# Side-chain requirements for an antibody against a TubC docking domain protein

The target was a TubC N-terminal docking domain-containing protein from Pseudomonadaceae, and the sequence used may represent a single domain of it. The site comprised a strand, an adjacent helix and the loop residues following each. The binder was an antibody Fv.

Target sequence: MAAIDYLKQLGLRAQRKGSRVYVSPKARITDDVRRYVKSHRLELLAELSANDGIARKMHWQITLSGKTLCTMIGEPMTHTEALEAARFRWPDAEVQ

Starting design: VH: QVQLVQSGAEVKKPGSSVKVSCKASGYTSTGPNLHWVRQAPGQGLEWIGVILIKFGVTAYNQKFKGRATITADKSTSTAYMELSSLRSEDTAVYYCAREGRSDYDYYRYFEVWGQGTLVTVSS VL: QIQLTQSPSSLSASVGDRVTITCSASSSVSSIYWYQQKPGKAPKAWIYKTSNLVSGVPSRFSGSGSGTDYTLTISSLQPEDFATYYCQQYDDVPYTFGGGTKVEIK

Co-folded model of the target and the binder:
């Protein structure tokens, strides 16, 4: 039984954001659930990556007006997350 | 008023690493961009890279690819720049510099500078 | 990368003289930033976005230019203006600085 299936059986949802696992709704999180998530964190991260199908990268090429500006480096990000981070400093940036 | 206080001077051998710290005081900005710049003796200024502290993302001058690592610890208001595989040409004063508080300014400048950290690389 | 060439590399002038420092970019930039550095000290921001004086900078300083050619002018040189001045571009990474212009008082 996959680690995510244990949480689902308890009426919980899990999401991966970078290297963290987020569990909801908070009202259903017991001490047993907290221990389980801590002890199965890497398994949950692997299962959630495999399940959501969204590509994540640590390195993103930033372009401005069609010209390569630099490489932005961080924790594994989706395209949407990388675009937000890049546009915080470079408002018209694109990322690849 | 913001001050940036850097760690003390260091003497290093070629092939080693150095880690310079930069601690902010008196400033409460939500996500300042922090740059690292160096100045070799008798020479001009050279940009190393930036950290966007709000997002924990970095960008580097390609010249330092694979050798420079910029990090920050928000809980201590301290940023770090580590330079590995040191060579004699890495001898310089290393500065941290913070962008101004204008979140709307596409073209920002280095408003506040640390006092500098002399790193000497010699055999 | 965008190269910035400053001219002259050094100059010597008398108190009260008009001093002009040039900064030439290898390709067009939207604006230039200027820093003042005194010996043994960190640079200080001096002029931003070509012509805007940083708070506390004396009005005898001015900046102008566009495209590839920019200037910093001191209308009446004072003894405290002894320093090295650097231009900087912020349009392209790596961000680059000019080689500096050292201003000495005769």
């Amino acid at each position: 039984m996959a680690a995510i299936d244990y949480l689902k059986q308890l009426g919980l949802r899990a999401q991966r954001k970078g290297s963290r696992v987020y569990v909801s709704p908070k009202a259903r999180i017991t001490d047993d659930v907290r221990r389980y998530v801590k002890s199965h964190r890497l398994e949950l991260l692997a299962e959630l990556s495999a399940n959501d199908g969204i590509a994540r990268k640590m390195h993103w090429q930033i372009t401005l007006s069609g010209k390569t500006l630099c490489t932005m480096i961080g924790e594994p990000m989706t395209h949407t997350e990388a675009l937000e981070a890049a546009r915080f400093r470079w408002p018209d940036a694109e990322v690849q | 008023q913001v001050q940036l206080v850097q760690s003390g001077a260091e003497v290093k051998k070629p092939g080693s690493s150095v880690k310079v710290s930069c601690k902010a005081s008196g400033y409460t900005s939500t996500g300042p961009n922090l740059h690292w710049v160096r100045q070799a003796p008798g020479q001009g200024l050279e940009w190393i890279g930036v950290i966007l502290i709000k997002f924990g993302v970095t960008a580097y001058n390609q010249k330092f690819k694979g050798r420079a690592t910029i990090t920050a610890d928000k809980s201590t208001s301290t940023a770090y720049m580590e330079l590995s595989s040191l060579r004699s040409e890495d001898t310089a004063v290393y500065y941290c510099a913070r962008e101004g508080r204008s979140d709307y300014d596409y073209y920002r400048y280095f408003e506040v500078w640390g006092q500098g950290t002399l790193v000497t690389v010699s055999s | 990368q965008i190269q910035l060439t400053q001219s002259p590399s050094s100059l010597s002038a008398s108190v009260g003289d008009r001093v002009t420092i040039t900064c030439s970019a290898s390709s067009s930039v939207s604006s230039i930033y200027w820093y003042q550095q005194k010996p043994g000290k960190a640079p200080k921001a001096w002029i931003y976005k070509t012509s805007n004086l940083v708070s506390g900078v004396p009005s005898r300083f001015s900046g102008s230019g566009s495209g590839t050619d920019y200037t910093l002018t001191i209308s009446s040189l004072q003894p405290e203006d002894f320093a090295t001045y650097y231009c900087q571009q912020y349009d392209d990474v790596p961000y680059t600085f000019g080689g500096g212009t050292k201003v000495e008082i005769k």

All structures and all effects of mutation described here were predicted by computation, and none was measured. Residues are numbered sequentially along each chain, not by an antibody numbering scheme.

## Heavy chain contacts with the helix and strand

The first design mutated heavy glutamate 99 to asparagine. This CDR-H3 glutamate had lain against Arg89 of the target helix and formed a salt bridge with it. Predicted binding after the mutation was greatly reduced. The complex could not be modelled reliably, but a shorter, neutral amide presumably could not replace the charge pair.

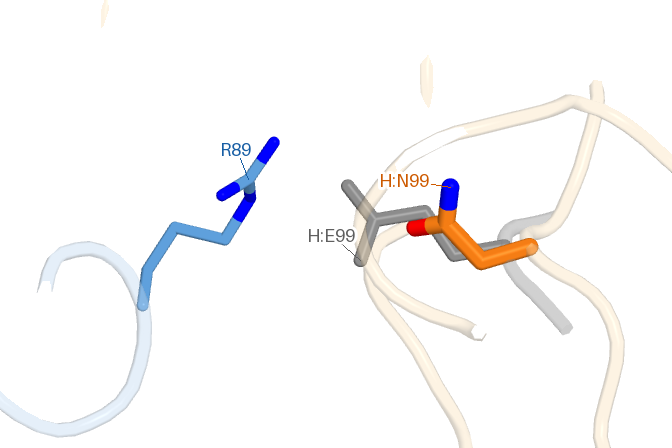
Heavy glutamate 99 to asparagine, overlaid on the earlier pose beside target Arg89, with the old side chain gray, the new one orange and the target blue. Throughout, dashed lines are the polar contacts of just the one model drawn; the discussion ignores those that don't recur across predictions.

The next design combined heavy valine 57 to asparagine, heavy arginine 108 to glutamate and light aspartate 92 to phenylalanine. Val57 had rested on target Met72 and Met77, while Arg108 had grazed the helix and Asp92 the stretch from target Lys67 to Leu69. In the model, these mutations appeared to leave the antibody far worse at binding. No dependable pose emerged. A polar amide may have suited the methionines poorly, although no single mutation could be blamed.

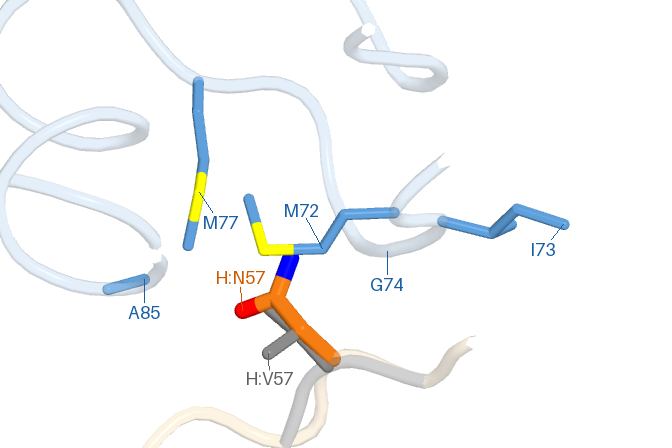
Heavy valine 57 to asparagine, near target Met72, Ile73 and Met77.

Heavy asparagine 33 to proline, threonine 58 to glutamine and glutamate 99 to tyrosine were then made together. Asn33 had brushed target Phe88 and Arg89, Thr58 had hydrogen bonded to the backbone of target Ile73, and Glu99 had paired with Arg89. With these mutations, the modelled association seemed to deteriorate sharply. The new contacts were uncertain, though removal of the acid at heavy position 99 could have been sufficient cause.

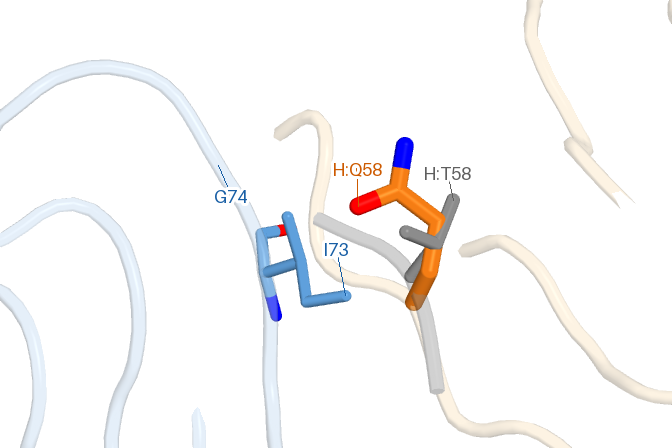
Heavy threonine 58 to glutamine, overlaid on the earlier pose beside target Ile73 and Gly74.

Another design joined heavy leucine 52 to glutamine, threonine 58 to tryptophan and glutamate 99 to aspartate. Leu52, like Glu99, had leaned on target Arg89, and Thr58 had held the strand. The combination was predicted to be strongly unfavorable. It gave no trustworthy pose, and retaining a negative charge evidently did not offset the combined changes.

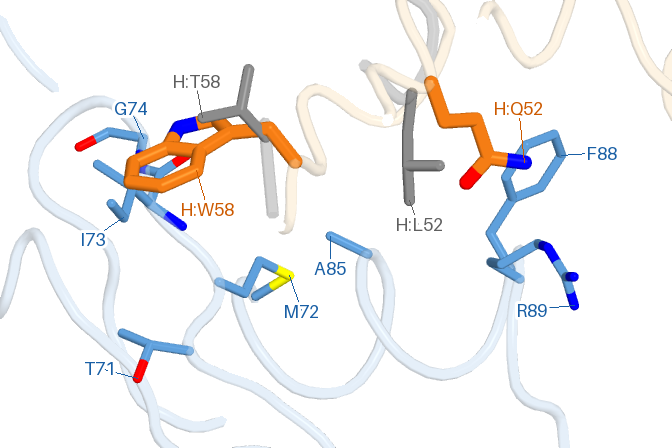
Heavy threonine 58 to tryptophan and leucine 52 to glutamine, overlaid on the earlier pose near target Ile73, Phe88 and Arg89.

## CDR-L3 and CDR-H2 across the site

Light tyrosine 90 to aspartate altered a residue that had only just reached target Arg89. Predicted affinity increased relative to the starting design, and the mutation was carried forward. Asp90 formed a salt bridge with Arg89, which probably benefited from an acidic partner on each antibody chain. Heavy Arg108 also settled against Arg89, despite their like charges, and hydrogen bonded to the backbone of target Phe88, while heavy Ala59 lost contact with target Cys70.

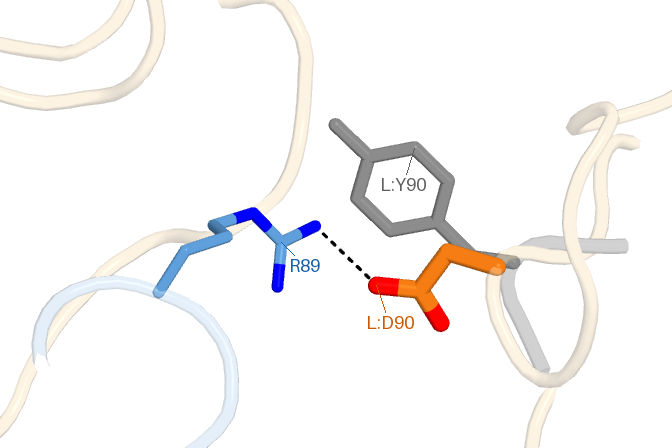
Light tyrosine 90 to aspartate, beside target Arg89.

On this background, light valine 93 was mutated to tryptophan. The valine had nestled against Leu69 and Cys70 of the target strand. Computed binding fell steeply. The antibody could not be placed with confidence, plausibly because the indole was too large for the space the valine had filled.

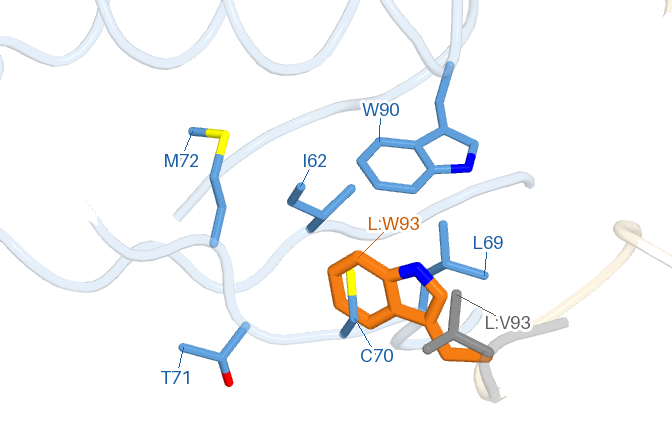
Light valine 93 to tryptophan, overlaid on the earlier pose near target Leu69, Cys70 and Trp90.

The following design carried heavy phenylalanine 55 to aspartate, valine 57 to aspartate and tyrosine 106 to threonine. Phe55 had covered target Glu84, Ala85 and Phe88, and Val57 the methionines, whereas Tyr106 had no persistent contact in the best design so far. The model suggested a much poorer binder. No reliable structure resulted, but placing carboxylates on a largely nonpolar surface, one of them near Glu84, was a likely cost.

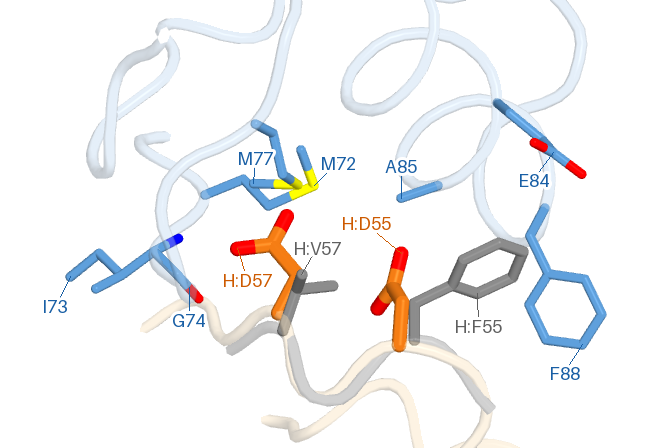
Heavy valine 57 and phenylalanine 55 to aspartate, overlaid on the earlier pose near target Met72, Met77, Glu84 and Phe88.

Heavy threonine 58 to tyrosine was next combined with light aspartate 92 to glutamate and light valine 93 to glutamate. The original residues had, respectively, hydrogen bonded to target Ile73, formed a salt bridge with target Lys67 and contacted target Leu69 and Cys70. Predicted association seemed to weaken severely. The pose was unresolved, and any of these larger side chains might have disturbed the fit along the strand.

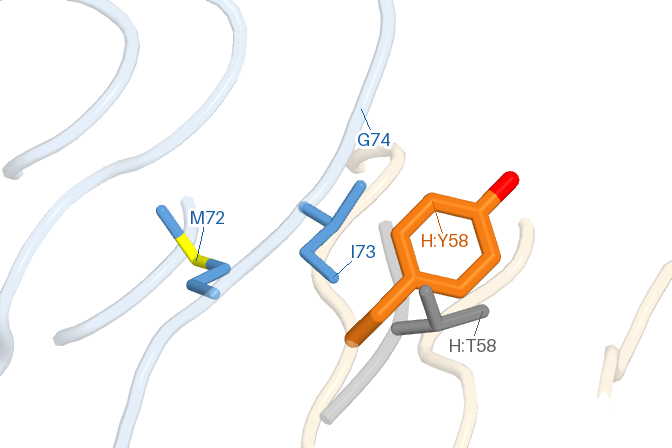
Heavy threonine 58 to tyrosine, overlaid on the earlier pose beside target Met72, Ile73 and Gly74.

## The polar contacts and their neighbors

Heavy glutamate 99 to aspartate was then examined alone, shortening a side chain that had both lain along target Arg89 and paired with its charge. The mutation was computed to be unfavorable. Aspartate kept the salt bridge but lost the packing, and the bridge from light Asp92 to target Lys67 also disappeared. The position therefore seemed to need length as well as charge.

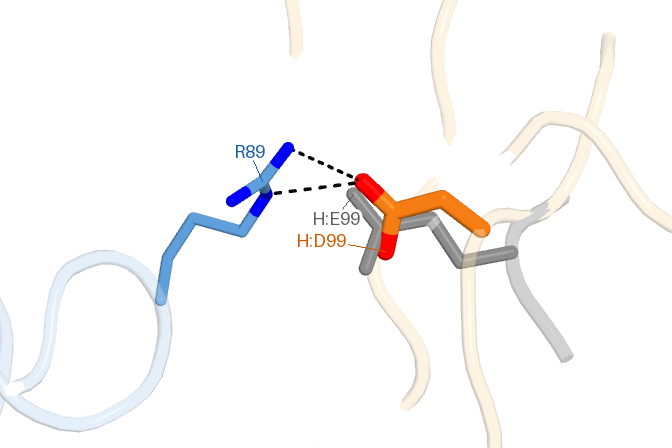
Heavy glutamate 99 to aspartate, beside target Arg89.

Light aspartate 92 to leucine replaced the acidic partner of target Lys67. Expected affinity decreased against the best design so far. Leucine only skimmed target Leu69, and although heavy Ala59 regained target Cys70, these nonpolar contacts apparently did not make up for losing the acid.

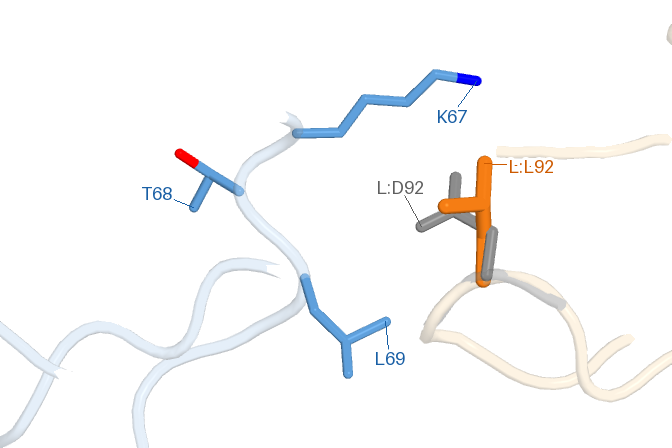
Light aspartate 92 to leucine, near target Lys67, Thr68 and Leu69.

Heavy arginine 108 to glutamine changed the residue that had bonded to the backbone of target Phe88 and lain against the similarly charged Arg89. Predicted binding was reduced. Glutamine still touched Arg89 but hydrogen bonded to that residue's backbone instead. Arginine's reach to Phe88 may have outweighed the repulsion, which the nearby acids could have softened.

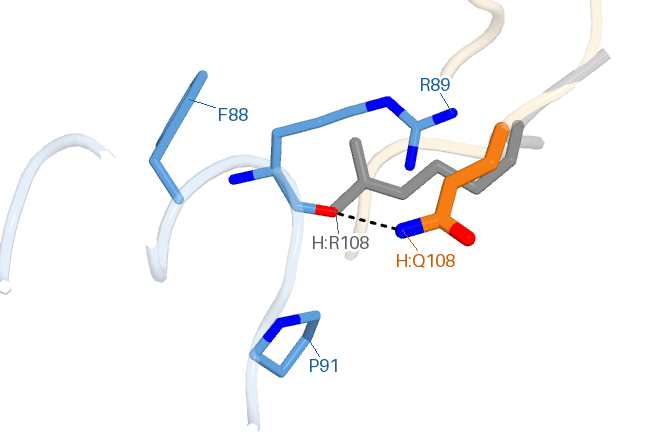
Heavy arginine 108 to glutamine, near target Phe88, Arg89 and Pro91.

Heavy glycine 100 to valine added a side chain at a CDR-H3 position with no lasting target contact. In the model, it appeared to leave the antibody no better or worse at binding, and glycine was retained. Valine likewise stayed clear of the target. The bridge between light Asp92 and target Lys67 was lost without evident cost, which cautioned against using that bridge alone to explain other outcomes.

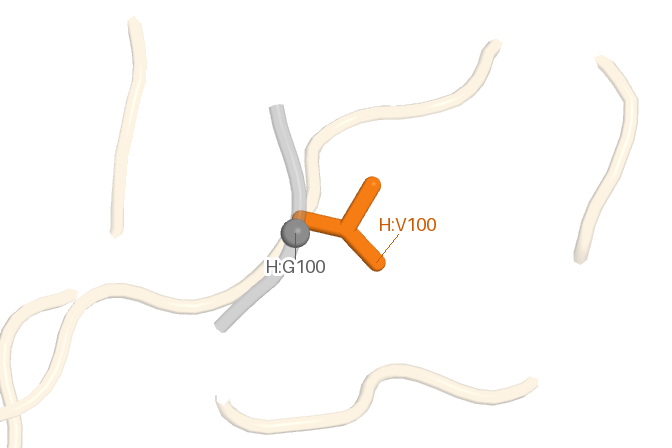
Heavy glycine 100 to valine, with no target residue near enough to be drawn.

Heavy threonine 58 to asparagine altered a residue that had bonded to the backbone of target Ile73 through both its main chain and its side chain. The computed association seemed to deteriorate. Only the main-chain bond survived, and light Asp92 again parted from target Lys67. The threonine hydroxyl was probably better placed than an amide to meet the strand.

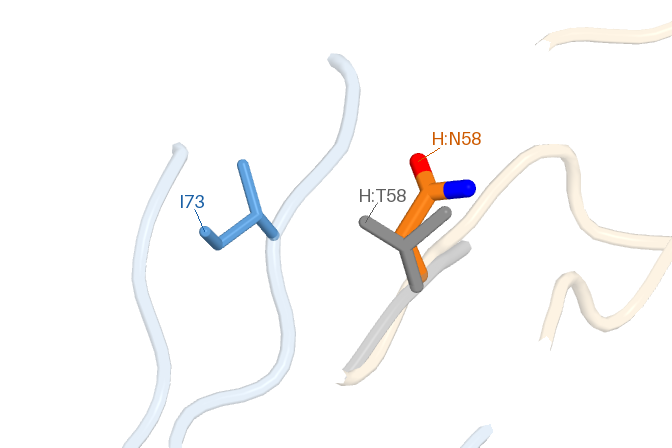
Heavy threonine 58 to asparagine, beside target Ile73.

## The interface rim and the region of target Trp90

One design brought together heavy glycine 56 to methionine, heavy tyrosine 104 to leucine and light aspartate 91 to lysine. Gly56 had lightly touched target Ile73 and Gly74, Asp91 had grazed target Leu69, and Tyr104 had made no stable contact. The set was predicted to be favorable, and all three mutations were carried forward. The new residues remained as peripheral as the old, although heavy Ser102 now met target Phe88. The contacts did not clearly explain the gain.

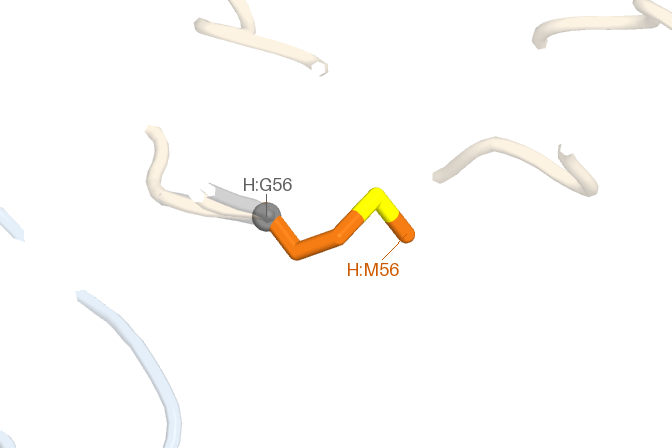
Heavy glycine 56 to methionine, with no target residue near enough to be drawn.

Heavy leucine 104 to tyrosine reversed one of those mutations, at a position still without steady contact. Predicted affinity was maintained relative to the best design so far, which kept its leucine. Tyrosine found no regular partner, and the heavy Ser102 contact vanished. The preceding gain thus probably came from heavy Met56, light Lys91 or both.

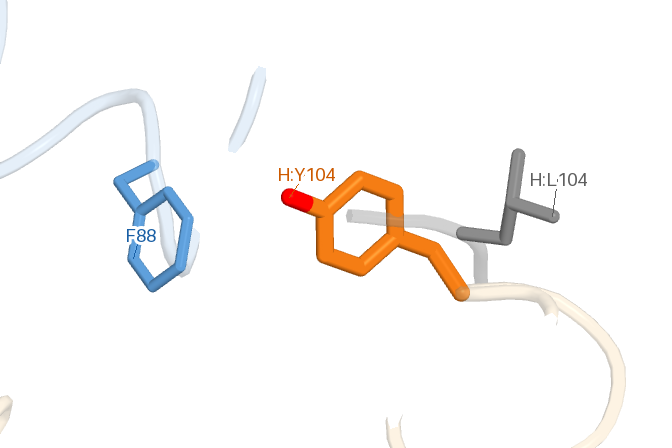
Heavy leucine 104 to tyrosine, shown with target Phe88.

Light tyrosine 95 to leucine replaced a side chain that had hydrogen bonded to target Arg89 and Trp90. Modelled binding improved, and the mutation was kept. Leucine made only glancing contact with Arg89, but light Val93 now reached Trp90, while heavy Ser102 left target Phe88. The smaller residue may have allowed closer nonpolar packing that was worth more than the hydrogen bonds.

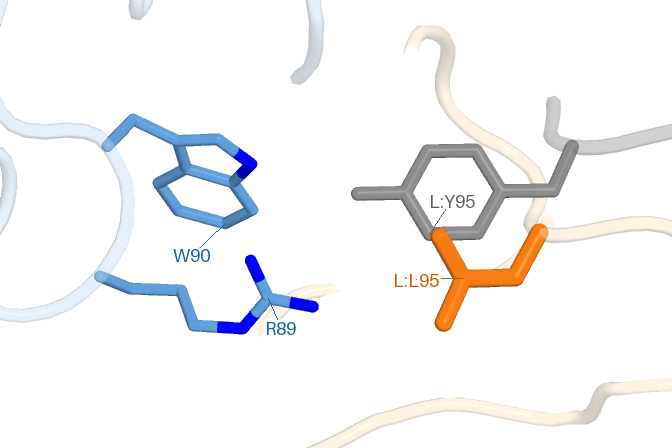
Light tyrosine 95 to leucine, beside target Arg89 and Trp90.

## The interface as a whole

The best design overall carried heavy Met56 and Leu104 with light Asp90, Lys91 and Leu95. Its interface was modelled with confidence, and it was predicted to bind far better than the starting design.

Final design: VH: QVQLVQSGAEVKKPGSSVKVSCKASGYTSTGPNLHWVRQAPGQGLEWIGVILIKFMVTAYNQKFKGRATITADKSTSTAYMELSSLRSEDTAVYYCAREGRSDLDYYRYFEVWGQGTLVTVSS VL: QIQLTQSPSSLSASVGDRVTITCSASSSVSSIYWYQQKPGKAPKAWIYKTSNLVSGVPSRFSGSGSGTDYTLTISSLQPEDFATYYCQQDKDVPLTFGGGTKVEIK

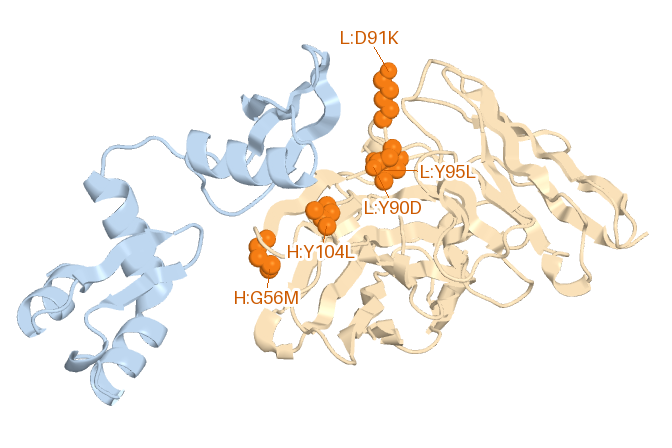
The whole final complex, with the target pale blue, the binder pale orange and the side chains that differ from the start as orange spheres.

The predictions favored a binder that surrounded target Arg89, with a full-length glutamate at heavy 99, an aspartate at light 90, and heavy Leu52 and Arg108 alongside. Along the strand, they favored threonine at heavy 58 to bond with the target Ile73 backbone, and a compact nonpolar residue at light 93 against target Leu69, Cys70 and nearby Trp90. Leucine was preferred to tyrosine at light 95, and aspartate to leucine at light 92. Heavy Phe55 and Val57 supplied nonpolar cover for the helix and the methionines, although they were varied only in combinations. The changes to avoid, on these predictions, were neutralizing or shortening heavy Glu99, exchanging heavy Arg108 or Thr58 for an amide, adding bulk at light 93 and, less certainly, placing polar or charged groups on the nonpolar patches.